Side-chain changes in a minibinder against a mycobacterial EthD domain protein

A charged surface poses a chemical problem: its side chains are comfortable in water, and a binder must compensate for any water it displaces. This site, on an EthD domain-containing protein from an unclassified Mycobacterium, mixed many arginines and lysines with acidic and aromatic residues. The binder was a 66-residue, three-helix miniprotein.

Target sequence: MNTEATETPSDQRLLIEILDIDGPLRPEVIAWVRTEVERRSSNPDLGVVEHWVAVSDDSGALGEERSRVLLMHHPVAPVGQIPLPDTPPDWLTMRHTYDAEPVSRLRADGRPEPGTANGLRFVAMNCAEGAEDEFHAWYEEDHLPKFSHVPGVLEGRRLHSPNSPRKHLALYWLEDIDIVGIPEWKAAAGTEWTAEMRKKTFDRDRINFVPFPSGQV

Starting binder: MKYIEVTPIVRKILSEFYKNSSDLDEEEQRKAFEELIKDLKENGYSEDILKNVKRHFKSSMSDDDE

Structure prediction before any mutation:
């Protein structure tokens, strides 16, 4: 019995589930998420299991009205949405599943390992039909490199999730989530090519995460 | 404020809009979007669908796009 699961996060598939939760992050939700992480961690087909909690997204509703949790798995093959063992809690309102293939990654020279991250930027979107070649070129030649070279960005990755409603993912591991607000980050977002691509991309879900609370509930 | 996730119908509306308008300049695309909203109202789409479509168009024009 020798299964060498690939534990190299940057060149591996990711299975990402984003859990939309009615109401604030609270002890019953925290306990449930930790139980799910523990259950999933016992499944060797899922590899390392990470958990993160959202601090901001495009909705403006995070906090008292809504919480979001990201579960990240490192499988070697497609998995799809992971079945829950019981009837879902009524406060679990949506599960967004991204069974994602690696496309590319970039880690600027001299950056610490992504495992030291205290922030995770998640972006999912779609591209207008017919603009796919330019979308790829823009991400590879402009967008990914510029964000990956912002001070404090540990690694950037592009992934493709063909069976999800949003097909294109970008993930950035950050020393601190507040890096998304620094001038260098804003400059990376402000290129002329990015402005052109805003007309050709849509359906964004952009989420800033920090590590999920540690310790007992 | 209640978050409204993109539904399949809203996603289809947005996909068609961007397919038809992505080559326009920004001002022309905004005008085309205003016409889309007018057409949706005339075809009886609910206010919730209209709000969802508008929210996602406004969000797509954000400088924070990655």
């Amino acid at each position: 019995m020798n299964t060498e699961a690939t534990e190299t996060p940057s060149d591996q598939r990711l299975l990402i589930e984003i859990l939309d939760i009615d109401g604030p992050l609270r002890p019953e939700v925290i306990a449930w998420v930790r139980t799910e992480v523990e259950r999933r961690s016992s499944n060797p087909d899922l590899g390392v299991v990470e958990h993160w909690v959202a601090v901001s997204d495009d909705s403006g509703a995070l906090g008292e009205e809504r919480s979001r949790v990201l579960l990240m798995h490192h499988p070697v093959a497609p998995v799809g949405q992971i079945p829950l063992p019981d009837t879902p809690p009524d406060w679990l309102t949506m599960r967004h599943t991204y069974d994602a293939e690696p496309v590319s990654r970039l880690r600027a020279d001299g950056r610490p390992e992504p495992g030291t991250a205290n922030g995770l930027r998640f972006v999912a979107m779609n591209c207008a039909e017919g603009a796919e070649d330019e979308f790829h070129a823009w991400y590879e030649e402009d967008h990914l490199p510029k964000f990956s070279h912002v001070p404090g960005v540990l690694e950037g990755r592009r992934l493709h999730s063909p069976n999800s409603p949003r097909k294109h993912l970008a993930l950035y591991w950050l020393e601190d989530i507040d890096i998304v607000g620094i001038p260098e980050w804003k400059a990376a977002a402000g290129t002329e090519w990015t402005a052109e691509m805003r007309k050709k991309t849509f359906d964004r879900d952009r989420i800033n995460f920090v590590p999920f609370p540690s310790g007992q509930v | 404020m209640k978050y409204i996730e993109v539904t399949p119908i809203v996603r289809k509306i947005l996909s068609e809009f961007y397919k038809n308008s992505s080559d326009l300049d920004e001002e022309e695309q905004r005008k085309a979007f205003e016409e889309l909203i007018k057409d949706l109202k005339e075809n009886g789409y609910s206010e919730d669908i209209l709000k969802n479509v508008k929210r996602h168009f406004k969000s797509s024009m954000s400088d924070d796009d990655e």

All structures and binding outcomes here were computed, and none was measured. Each mutant was made from, and compared with, the best design so far, called the working design.

1. E to Y at position 26, with D to E at position 63, was predicted to be neutral for binding. Position 26, in helix 2, only grazed target K199 either way. In the C-terminal tail, E63 kept the backbone hydrogen bond to target R198 but lost the salt bridge, which suggested that this pairing was dispensable. Neither substitution was kept.

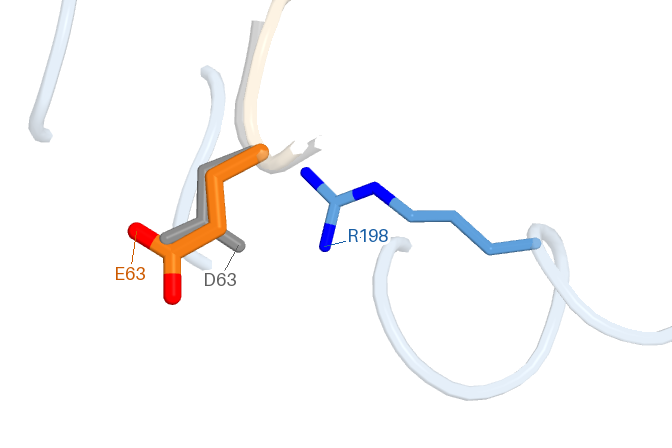
D to E at position 63 beside target R198, with the old side chain gray, the new one orange and the target blue. These views use one predicted model apiece and draw its polar contacts as dashes; some don't hold up in repeat predictions, and the text doesn't count them.

2. E to G at position 66 gave an improved binder in the prediction. The terminal glutamate had rested against target H143, with its backbone hydrogen-bonded to target Y139 and H143. Glycine kept those bonds and added target Y172, probably because losing the side chain let the chain end settle among the aromatic rings. This became the working design.

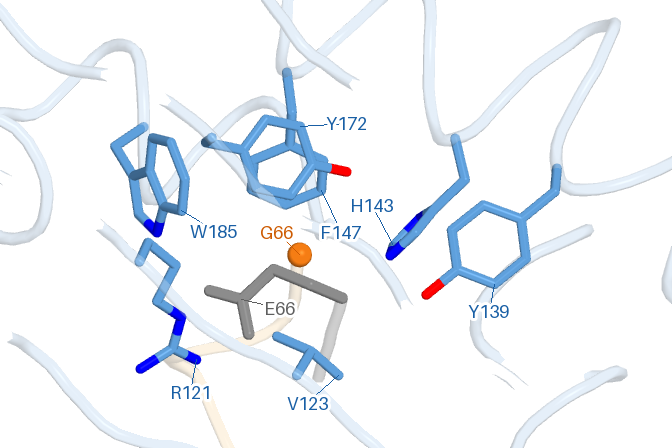
E to G at position 66, with target Y139, H143 and Y172.

3. S to R at position 59 was expected to bind about as tightly as the working design. This helix 3 serine had made little contact, whereas arginine reached target D58 and bonded through its backbone to target R206. Binder S62 and D65 lost their interactions with R206, perhaps cancelling the gain, and serine stayed.

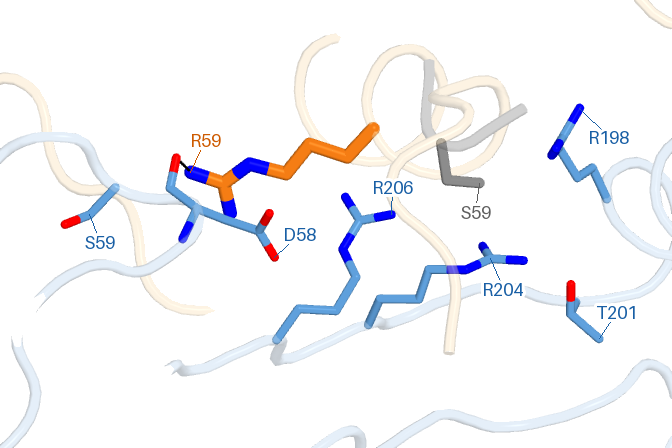
S to R at position 59, with target D58, R204 and R206.

4. With H to R at position 56, computed affinity declined sharply. The histidine, in helix 3, had only brushed target R204, and the mutant could not be placed reliably. A long positive side chain near that arginine may have been repelled, though no structure supported the idea. Histidine stayed.

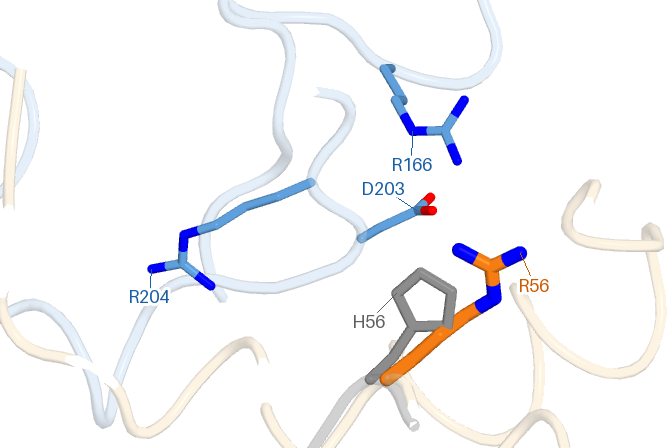
H to R at position 56, laid onto the earlier pose, with target R166, D203 and R204.

5. Y to F at position 18, with K to V at position 19, was predicted to be strongly detrimental. In helix 1, Y18 had lain against target A128, K199 and F202, while K19 formed a salt bridge with target E129. No dependable pose emerged, and the loss of the hydroxyl could not be separated from that of the charge. Both substitutions were dropped.

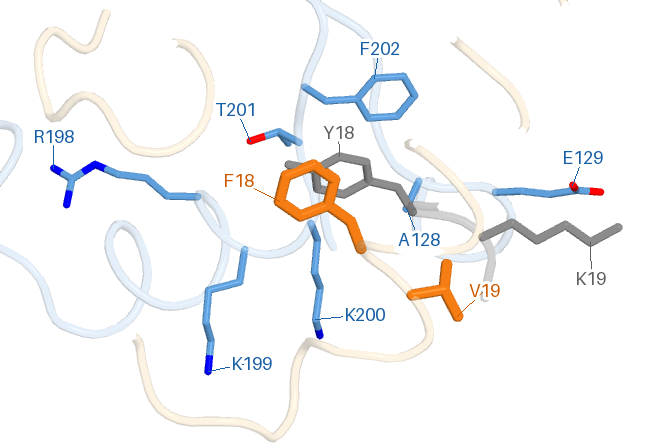
Y to F at position 18 and K to V at position 19, with target A128, E129, K199 and F202.

6. Introducing S to K at position 60 compromised the modelled affinity. The helix 3 serine had sat against target R198, whereas lysine made a backbone hydrogen bond to target R206. The links from binder D23 to target K200 and binder S62 to R206 disappeared. A larger residue seemed to force a rearrangement, and serine stayed.

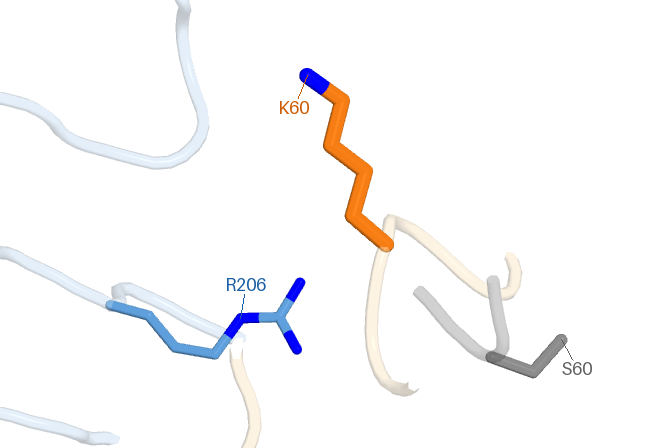
S to K at position 60 beside target R206, with the old binder laid onto the new pose.

7. L to M at position 14 was predicted to destabilize binding greatly. The leucine, in helix 1, had packed against target F202, and the mutant yielded no trustworthy complex. Methionine is also hydrophobic, so leucine's branched, less flexible shape may have mattered, for this contact or for the binder's fold. Leucine stayed.

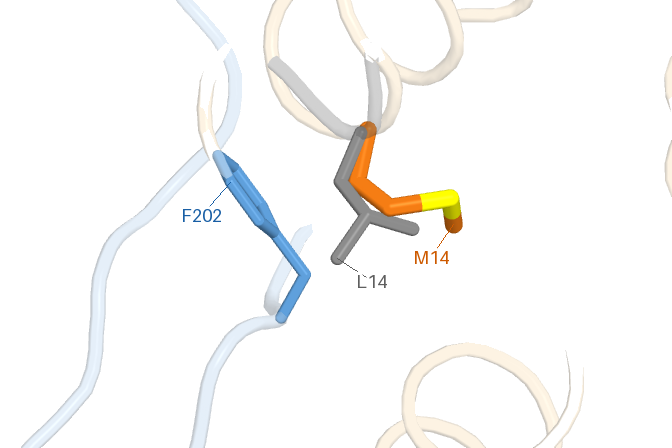
L to M at position 14, laid onto the earlier pose, with target F202.

8. R to Y at position 11, with Y to F at position 18, gave a badly impaired binder in the calculation. R11, in helix 1, had touched target P165 and paired with target D203, despite lying near positive target R166. Tyrosine could not supply that salt bridge. The pose was again uncertain, and although F18 had now appeared in two poor mutants, it was not tested alone. Neither substitution was kept.

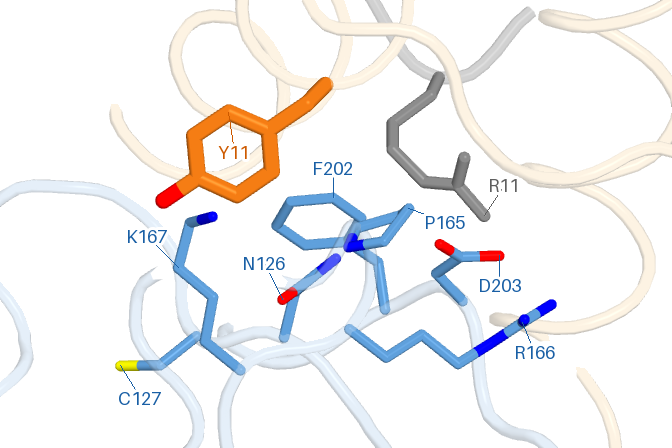
R to Y at position 11, with target P165, R166 and D203.

9. S to W at position 60 was expected to bind far more loosely. Tryptophan extended serine's contact with target R198, hydrogen-bonding to its backbone and also touching target K199. However, binder S62 and D65 both lost their links to target R206. As with lysine, bulk here appeared to disturb the tail, so serine stayed.

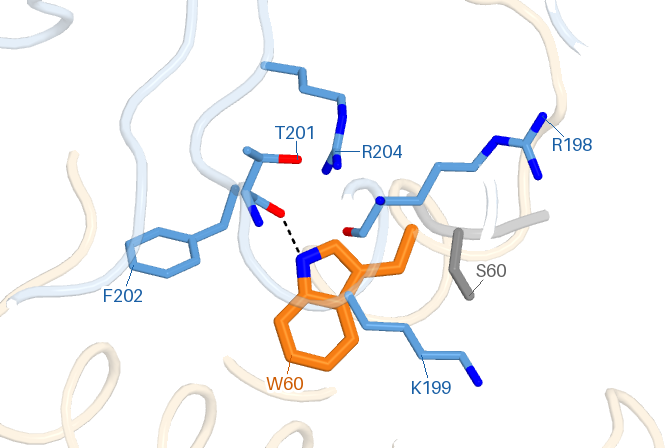
S to W at position 60, with target R198, K199 and R204.

10. With S to F at position 22 and Q to F at position 29, computed affinity improved. In the loop after helix 1, S22 had touched only target K200, while F22 also covered target A128, G130 and A131. In helix 2, F29 gave up glutamine's hydrogen bond to the backbone of target K199 but still packed against that residue. Small residues and lysine's hydrocarbon stem offer plausible seats for rings, though neither substitution could be credited alone. Both entered the working design, despite the loss of binder D23's salt bridge to K200.

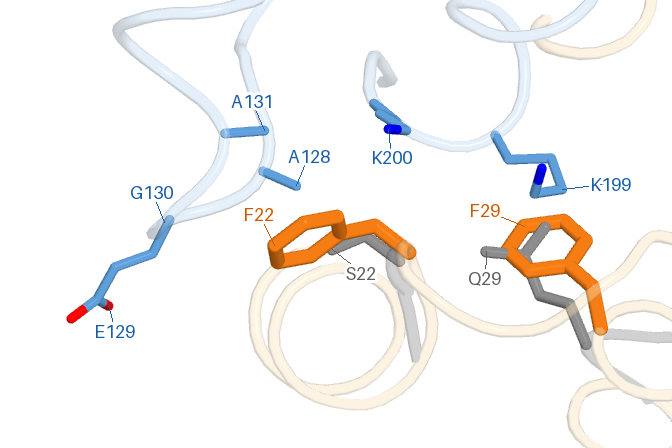
S to F at position 22 and Q to F at position 29, with target A128, G130, A131, K199 and K200.

11. G to E at position 66, restoring the original residue, had a detrimental predicted effect. Glycine's backbone bonds to target Y139, H143 and Y172 gave way to glancing contacts. Binder D64 and D65 also lost their hold on target R121, suggesting that the terminal side chain unseated the neighboring tail. Glycine stayed.

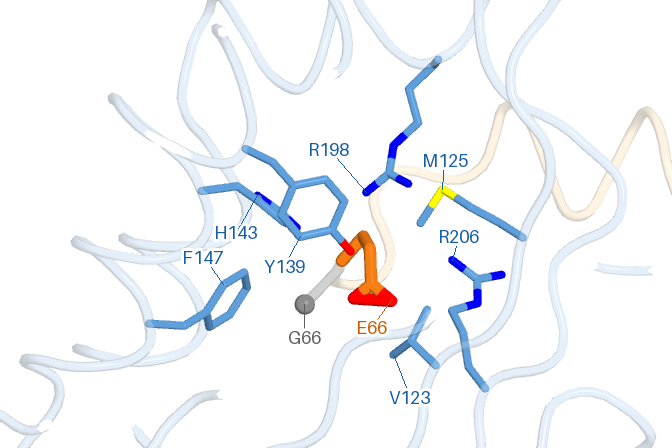
G to E at position 66, with target Y139, H143 and F147.

12. Introducing Y to R at position 18 weakened the modelled affinity. Tyrosine had packed against target A128, K199, T201 and F202. Arginine kept the F202 contact and hydrogen-bonded to the backbone of target R198, K199 and T201, but brought its charge near target R204. The new bonds apparently did not repay the repulsion and lost packing, and tyrosine stayed.

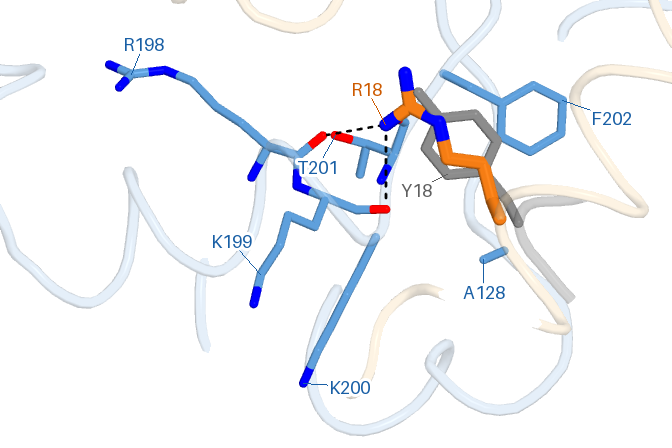
Y to R at position 18, with target A128, R198, K199, T201 and F202.

13. R to Y at position 11, with L to E at position 24, was predicted to be strongly destabilizing for binding. Y11 touched target F202 but lacked arginine's contacts with target P165 and D203. The loop residue E24 kept leucine's backbone bond to target K199. The lost salt bridge was a reasonable suspect, but replacing a hydrophobic residue with a charged one could also have hurt. Both were dropped.

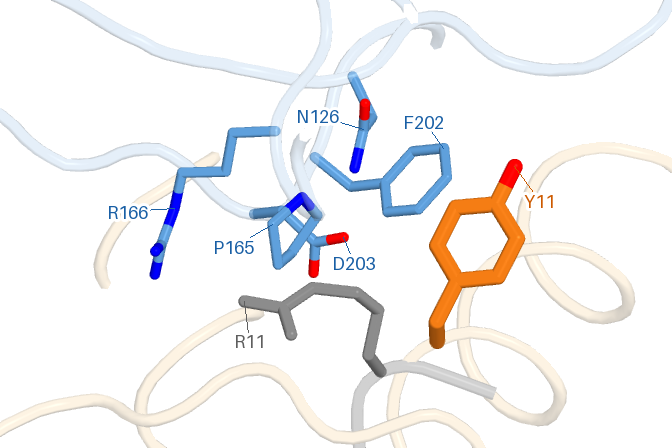
R to Y at position 11, with target P165, F202 and D203.

14. F to L at position 29, with D to N at position 65, gave a much poorer predicted binder. L29 still lay against target K199. In the tail, D65 had formed a salt bridge with target R198, bonded through its backbone to target R121 and packed against target H143, F147 and A189. Neutral N65 touched only target T194. This pointed to the lost charge, without excluding the smaller residue at 29, and neither was kept.

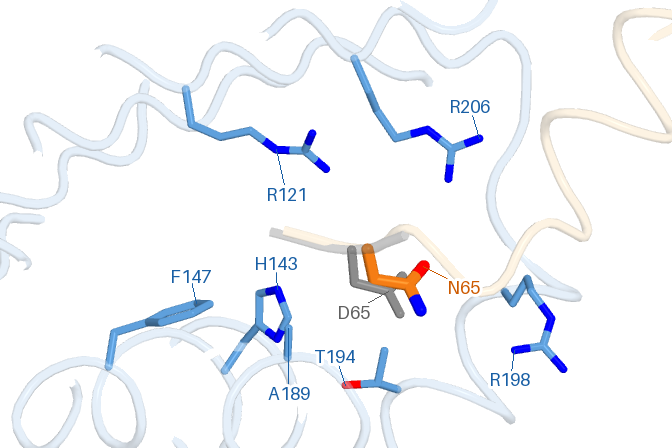
D to N at position 65, with target R121, H143, F147, T194 and R198.

15. H to Q at position 56 was expected to bind more tightly. Histidine had grazed target R166 in this design, and glutamine only skimmed target D203 and R204, so the contacts did not explain the gain. A neutral, flexible side chain may have suited this basic neighborhood better than histidine or arginine. This became the working design.

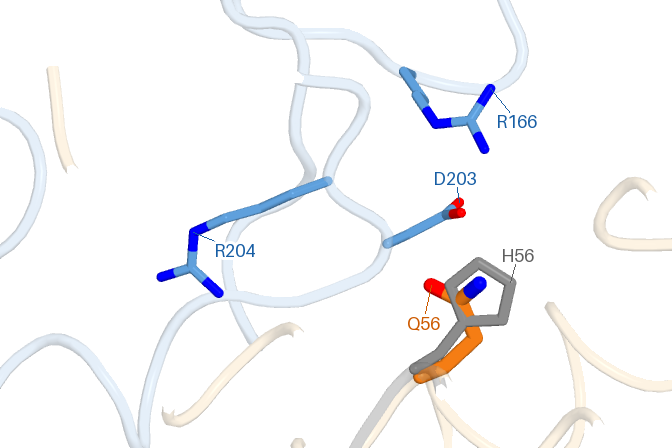
H to Q at position 56, with target R166, D203 and R204.

16. With E to M at position 26, computed affinity was on par with the working design. Methionine packed against target K199, which glutamate had hardly reached. Together with the earlier tyrosine, this suggested a tolerant position at the rim of the interface. Glutamate stayed.

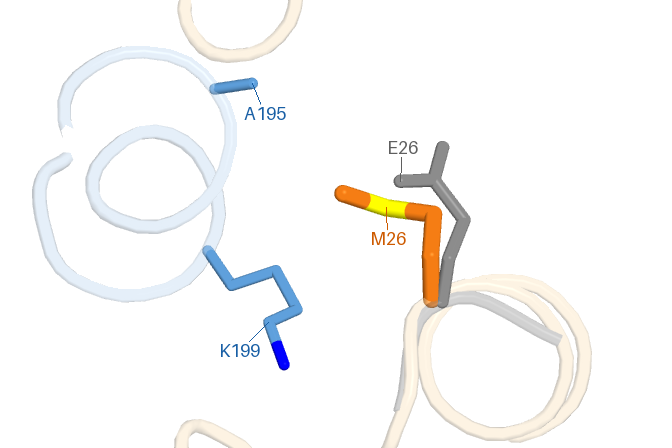
E to M at position 26, with target A195 and K199.

17. Y to F at position 3 had no appreciable predicted effect on affinity. In the binder's N-terminal loop, both rings rested on target S59 and R66, so the hydroxyl seemed to contribute little. Tyrosine stayed.

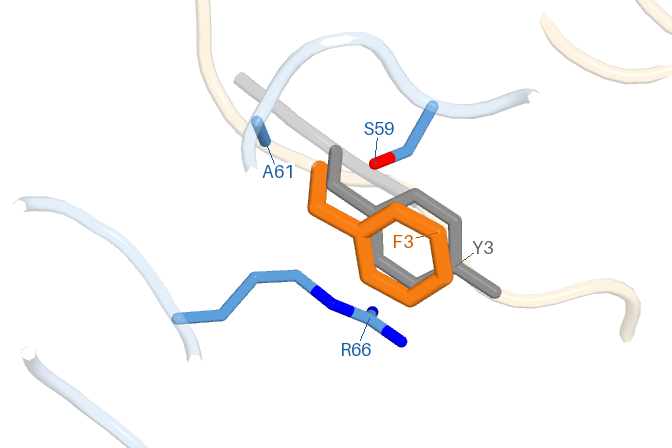
Y to F at position 3, with target S59, A61 and R66.

The best design was mutant 15, carrying F22, F29, Q56 and G66. It had a confidently modelled interface and was predicted to bind far better than the starting binder.

Final binder: MKYIEVTPIVRKILSEFYKNSFDLDEEEFRKAFEELIKDLKENGYSEDILKNVKRQFKSSMSDDDG

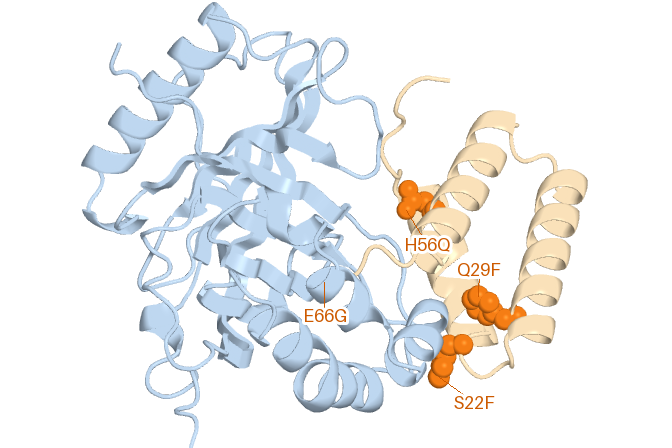
The final complex, with the target pale blue, the binder pale orange and side chains that differ from the start as orange spheres.

The predictions favored nonpolar packing around target A128 to A131 and K199 to F202, supplied by binder L14, Y18 and the F22 and F29 pair. Binder R11 and K19 added positive partners for target D203 and E129, although their value was never isolated. At the C-terminus, the favored arrangement was an acidic tail, with binder D64 facing target R121 and D65 facing target R198, ending in a glycine whose backbone reached target Y139, H143 and Y172. In helix 3, the models preferred a small serine at 60 and a neutral glutamine at 56, while binder positions 3, 26, 59 and 63 tolerated the changes tried.

The predictions argued against arginine at binder positions 18 and 56, bulk at 60, methionine at 14 and glutamate at 66. Added contacts were not enough in themselves, especially when they came at the expense of the tail's hold on the target.